Scientist: The target is a Ryanodine receptor Ryr domain-containing protein from Actinomycetes.

Target sequence: MAVHVDTIARVAHDANRALQLEQGDPAPSLPWDEAPRWQRNSARDGVSKALDGATPEQLHNSWCEFKLADGWAHGEVKDAARRTHPCLVPYEQLSEEQRAKDALFHAIVGALC

Starting minibinder: LTKRQSAEVVFLKLIFILSKKGKRIEEFSLEEVKKAAKEFLDKNNPEFSEEDKEEIIEFILEMYKELAEQAKEIRKARQ

In silico complex, binder last:
């Protein structure tokens, strides 16, 4: 069971990275094997929630709650030192590109389960 | 983007497309995937030469084969 969560999380993580690269993201995620532990754990958590029936919006809201509790706030630039992230907004305020990444994550979980 | 990176992007878009076709991802043959990849590249990436498309498709098929094996393993474990 846990092995399958890791497998799905790796595919979903690398999928998101591929889209970031295509879209010219200034700070794309590292490949799964090089990604920091917190990021791999975040992907595992998202997969588990999606397997339990969470929608893309519910996953986004959960991620936001986690970030806000960890002292992050909205900012137009991703900045770990300042703890700002442009996606710390309500789901309906996400760009079409960001919602597409969230939908892809969810779709990959569904395709592999 | 490198050719492998381009292949990664196309591969993921194909997974999304194929997952909507009413059968499991591991049930598509590599010939079906190859055909879908070529059609996608011809429509959406006219900037690639035919030689580049062939190389990109080769990467896609490698990635798809691995993914299909993983999907089979997950399905077996859940039965």
């Amino acid at each position: 069971m846990a092995v399958h969560v890791d497998t799905i999380a790796r595919v979903a993580h690398d999928a998101n990275r591929a889209l970031q690269l295509e879209q010219g993201d200034p700070a794309p995620s590292l490949p799964w094997d090089e990604a920091p532990r917190w990021q791999r754990n975040s992907a595992r958590d998202g997969v588990s929630k999606a397997l339990d029936g969470a929608t893309p919006e519910q996953l986004h809201n959960s991620w936001c709650e986690f970030k806000l509790a960890d002292g992050w706030a909205h900012g137009e630039v991703k900045d770990a030192a300042r703890r700002t992230h442009p996606c710390l907004v309500p789901y309906e305020q996400l760009s079409e590109e960001q919602r597409a990444k969230d939908a892809l994550f969810h779709a990959i979980v569904g395709a592999l389960c | 983007l490198t050719k492998r990176q381009s292949a990664e992007v196309v591969f993921l878009k194909l997974i999304f497309i194929l997952s909507k076709k009413g059968k499991r991802i591991e049930e598509f043959s590599l010939e079906e995937v190859k055909k879908a990849a070529k059609e996608f590249l011809d429509k959406n990436n006219p900037e690639f030469s035919e030689e580049d498309k062939e190389e990109i498709i080769e990467f896609i098929l490698e990635m798809y084969k691995e993914l299909a094996e993983q999907a089979k393993e997950i399905r077996k474990a859940r039965q």

Colleague: Every structure and change in binding we discuss is predicted, not measured.

Scientist: In binder helix 3, R75 touches target C113 and hydrogen-bonds to its backbone. Is it true that R75F would leave binding unaffected?

Colleague: No, predicted binding drops, so the starting design remains the parent, our best so far. The candidate has no reliable placement, perhaps because phenylalanine's side chain cannot donate that hydrogen bond.

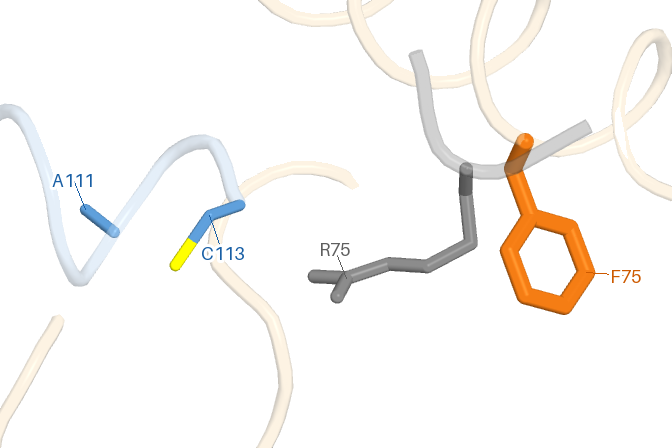
R75F overlaid on the parent's pose near target A111 and C113, with the old side chain gray, the new orange and target residues blue. These views use one predicted model apiece and draw its polar contacts as dashes; the discussion ignores those that don't recur across predictions.

Scientist: A77, in binder helix 3, has no consistent target contact. Give me a call on A77L: keep, cut, or indifferent?

Colleague: Cut; modelled binding is far worse, and the binder's position becomes uncertain. The contacts don't explain why.

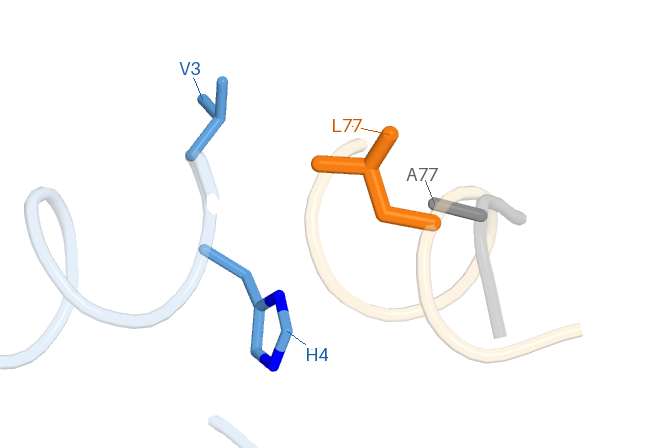
A77L near target V3 and H4.

Scientist: Binder Q70, on the same helix, rests against target T7. Does Q70W+A77Q lose or gain affinity relative to the parent?

Colleague: It loses a great deal of predicted affinity, with no clear binding arrangement. Tryptophan may be too bulky there, but either substitution could be responsible.

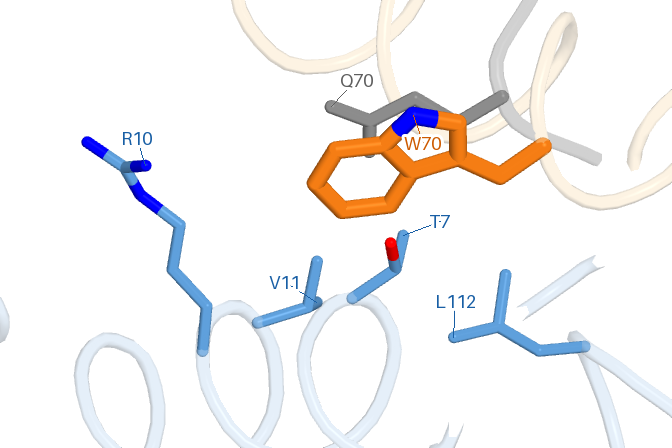
Q70W near target T7, R10, V11 and L112.

Scientist: L67 in binder helix 3 sits against target V11 and L112. Does L67A leave affinity intact?

Colleague: No, computed affinity drops sharply, and the docking is uncertain. Alanine is probably too short to cover those two hydrophobic side chains.

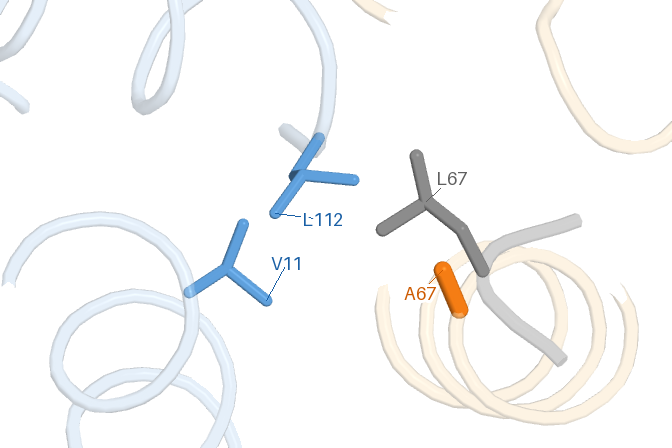
L67A near target V11 and L112.

Scientist: Should L67T, replacing that same leucine, go into the affinity-maturation round?

Colleague: No; it is predicted to undermine binding severely, again without a dependable placement. Threonine is shorter and more polar than leucine, suggesting this patch needs a longer nonpolar partner.

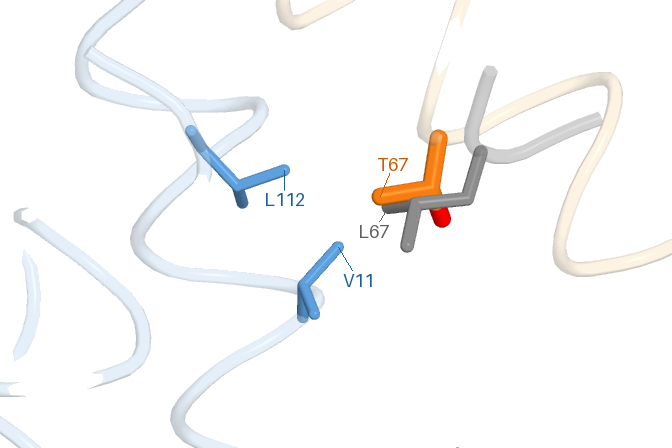
L67T near target V11 and L112.

Scientist: In binder helix 1, V9 touches target A18 and E22, while F16 meets target L104 and A107. Is V9A+F16Y likely to hurt the interaction?

Colleague: Yes, it is expected to hurt badly, and no trustworthy arrangement emerges. Alanine may sacrifice packing, or tyrosine may crowd a nonpolar surface with its hydroxyl; the effects can't be separated.

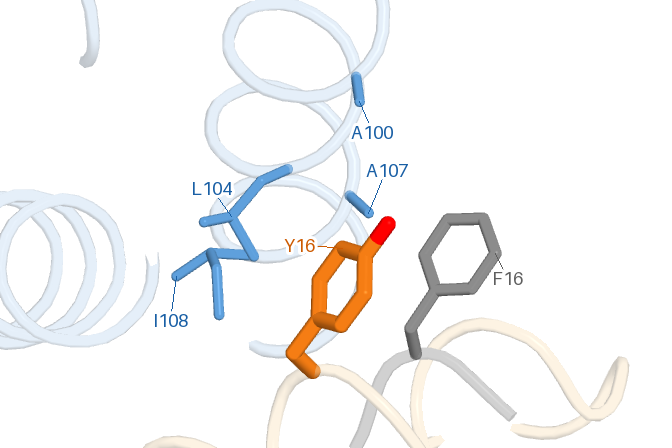
F16Y near target A100, L104, A107 and I108.

Scientist: Would F16A, removing the ring that meets target L104 and A107, leave binding unaffected?

Colleague: No, predicted binding rises greatly, and this becomes the parent. A16 still touches target L104, and the binder shifts: its L12 reaches target D14, and its K13 lies against target A18 and E22. Binder V9 loses those two, and binder L1 leaves target L21. The ring plausibly kept helix 1 from seating well.

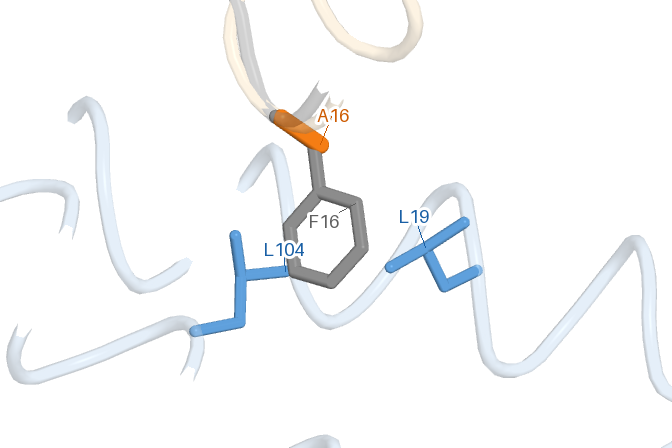
F16A near target L19 and L104, with the old binder overlaid on the new pose.

Scientist: A71 in binder helix 3 contacts target L112. Is A71I a keep, a cut, or indifferent?

Colleague: A cut; computed binding worsens. I71 only grazes L112, and the binder shifts, losing the new L12 and K13 packing and bringing its E8 near the like-charged target D14. Isoleucine's branching close to the backbone may fit poorly here.

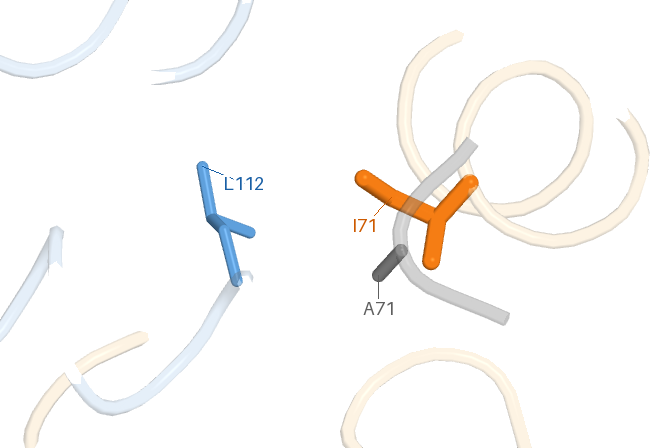
A71I near target L112.

Scientist: R78 in binder helix 3 lies against target L51 and hydrogen-bonds to its backbone. Does R78Q lose or gain affinity?

Colleague: It loses heavily in the prediction. Q78 just brushes target L51 and C113, without the hydrogen bond. Glutamine can donate one, but probably lacks arginine's reach.

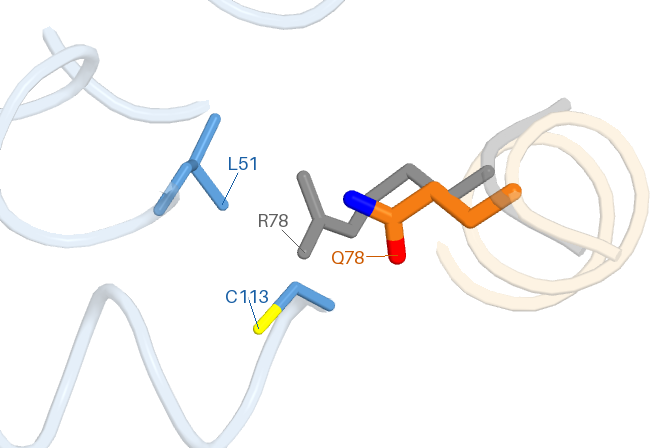
R78Q near target L51 and C113.

Scientist: Binder A16 touches target L104, and binder Q70 touches target T7. Does A16P+Q70E leave affinity intact?

Colleague: No, modelled affinity drops. Yet P16 meets target L104 and A107, and E70 keeps T7 while forming a salt bridge with target R10. The binder also shifts, and the packing lost by its L12 and K13 may outweigh the gains. Neither substitution can be blamed alone.

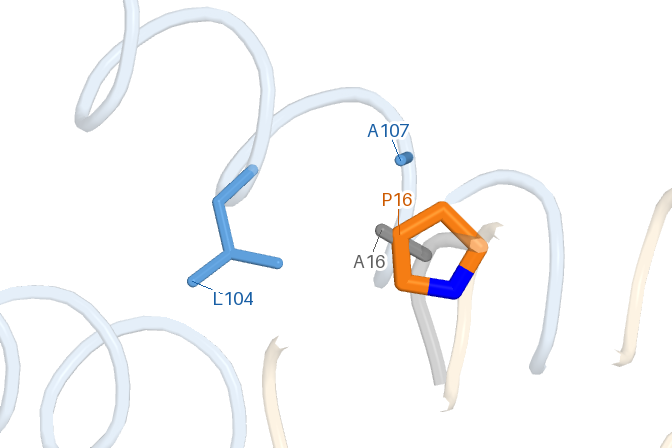
A16P near target L104 and A107, with the old binder overlaid on the new pose.

Scientist: I25, in a binder loop, contacts target A111 and L112, with a backbone-to-backbone hydrogen bond to A111. Should I25V go into affinity maturation?

Colleague: No; it is expected to weaken binding. V25 retains both contacts and the hydrogen bond, so those don't explain it. The shorter side chain might simply bury less surface.

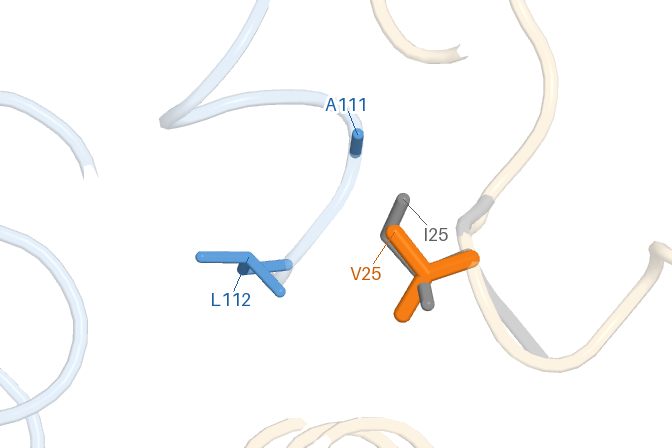
I25V near target A111 and L112.

Scientist: S19 in binder helix 1 touches target A107 and I108; N44 in binder helix 2 makes no lasting contact. Is S19D+N44Y likely to hurt?

Colleague: Yes, the predicted interaction weakens. D19 meets target A111 instead, Y44 stays unengaged, and a shift costs binder L12 and K13 some packing. A charge beside that nonpolar patch is a plausible cause, though it isn't isolated.

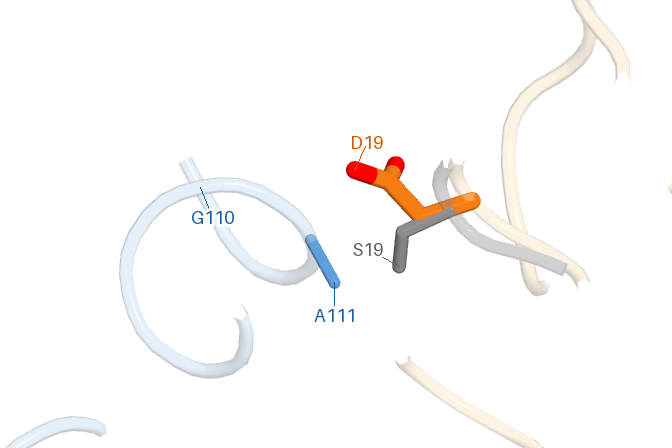
S19D near target G110 and A111, with the old binder overlaid on the new pose.

Scientist: In binder helix 1, L12 contacts target D14 and A15, and A16 contacts target L104. Is it true that L12Y+A16P would leave binding unaffected?

Colleague: No, computed binding rises, and both substitutions enter the parent. Y12 spans target D14, A15 and A18, while P16 covers target L104 and A107. The binder shifts, regaining contacts through its L1 and V9 while giving up some through K13 and S19. Tyrosine's broad ring may suit the shallow surface left by the target's alanines. Proline also appears in a weaker candidate, but neither substitution is tested alone, so the credit belongs to the pair.

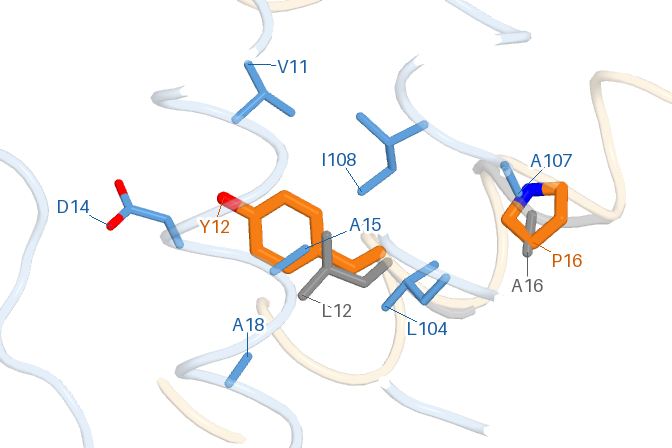
L12Y+A16P near target V11, D14, A15, A18, L104, A107 and I108, with the old binder overlaid on the new pose.

Scientist: Binder I25 now rests on target A111, and binder R78 touches and hydrogen-bonds to target H4. What's your call on I25S+R78P: keep, cut, or indifferent?

Colleague: Cut; modelled binding worsens. S25 only skims target A111 and L112, and P78 holds no stable contact. Binder I15, L67 and I74 lose some packing, although Y12 and S19 gain some. Losing either a hydrophobic side chain or a hydrogen bond could account for it.

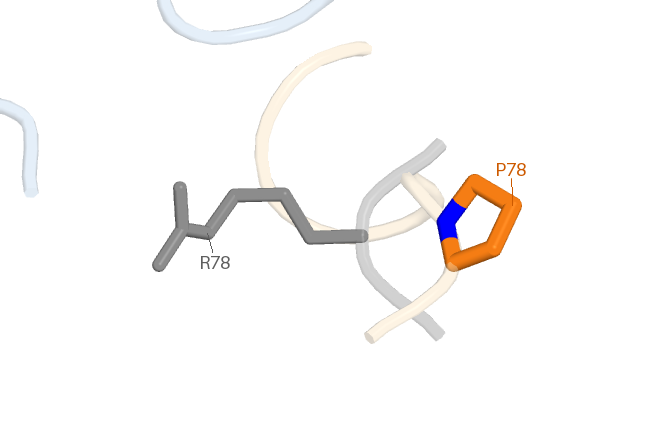
R78P, with the old binder overlaid on the new pose and no target residue close enough to draw.

Scientist: In this parent, binder A71 only grazes target L112. Does A71L lose or gain affinity?

Colleague: Neither; predicted affinity is about the same, so the parent stays. L71 lightly brushes target H4, T7 and L112. Packing gained by binder Y12 and S19 may offset that lost by I15 and L67. Leucine may suit this helix better than isoleucine, though the two candidates have different parents.

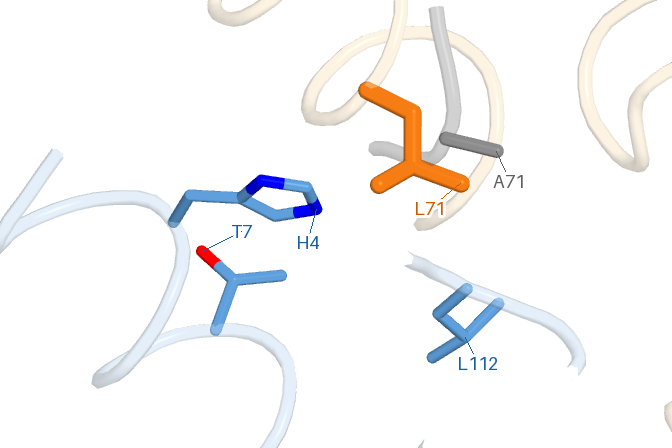
A71L near target H4, T7 and L112.

Scientist: E8 in binder helix 1 hardly reaches target A18, while binder L67 covers target V11 and L112. Does E8R+L67K leave affinity intact?

Colleague: No, expected affinity falls steeply, and the binder has no reliable placement. Putting lysine's charge against a hydrophobic patch is the likely problem, consistent with the other L67 substitutions, although E8R could contribute.

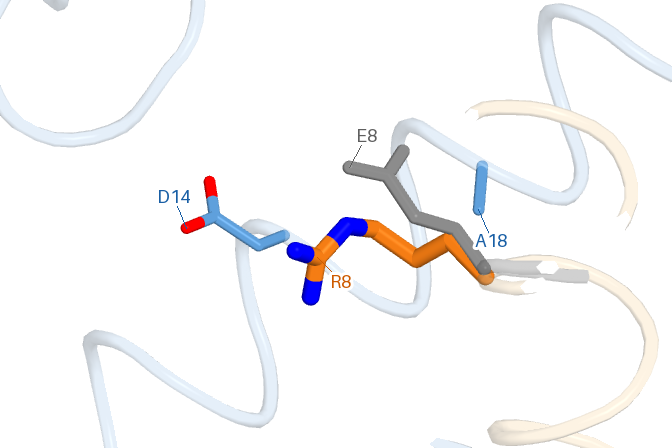
E8R overlaid on the parent's pose near target D14 and A18.

Scientist: Binder V9 lies against target A18 and E22. Should V9I go into affinity maturation?

Colleague: It's optional; predicted binding seems unaffected, and the parent keeps valine. I9 touches the same residues, so its extra carbon apparently adds little. Binder L1 loses target E22, and binder R78 its hydrogen bond to target H4, without evident net cost.

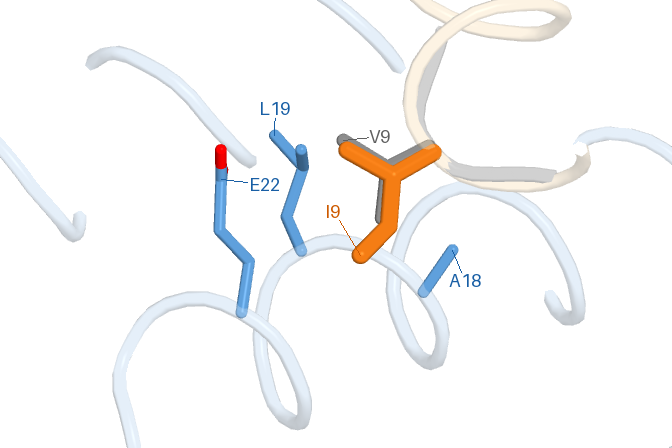
V9I near target A18, L19 and E22.

Scientist: Which candidate is best overall?

Colleague: The one carrying L12Y+F16P relative to the start, reached through F16A. It is predicted to bind far better than the starting design, with a confidently modelled interface.

Its sequence: LTKRQSAEVVFYKLIPILSKKGKRIEEFSLEEVKKAAKEFLDKNNPEFSEEDKEEIIEFILEMYKELAEQAKEIRKARQ

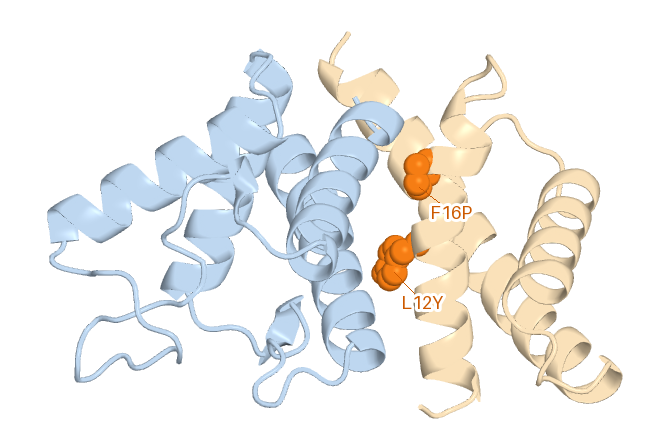
The final complex, with the target pale blue, the binder pale orange and side chains that differ from the start as orange spheres.

Scientist: What does this target want from a binder?

Colleague: The predictions favor a largely hydrophobic interface carried by binder helices 1 and 3. In helix 1, they favor a compact residue at 16 against target L104, ideally proline paired with tyrosine at 12, and valine or isoleucine at 9. In the loop, isoleucine at 25 fares best against target A111. In helix 3, they favor leucine at 67 over target V11 and L112, arginines at 75 and 78 for hydrogen bonds, and alanine at 77. Binder I74 also contacts the target broadly, but no candidate varies it.

They argue against aromatic bulk at binder position 16, short or polar residues at 67, isoleucine at 71 and leucine at 77. Negative charges at 19 and 70 also look unfavorable, though that evidence comes only from paired substitutions.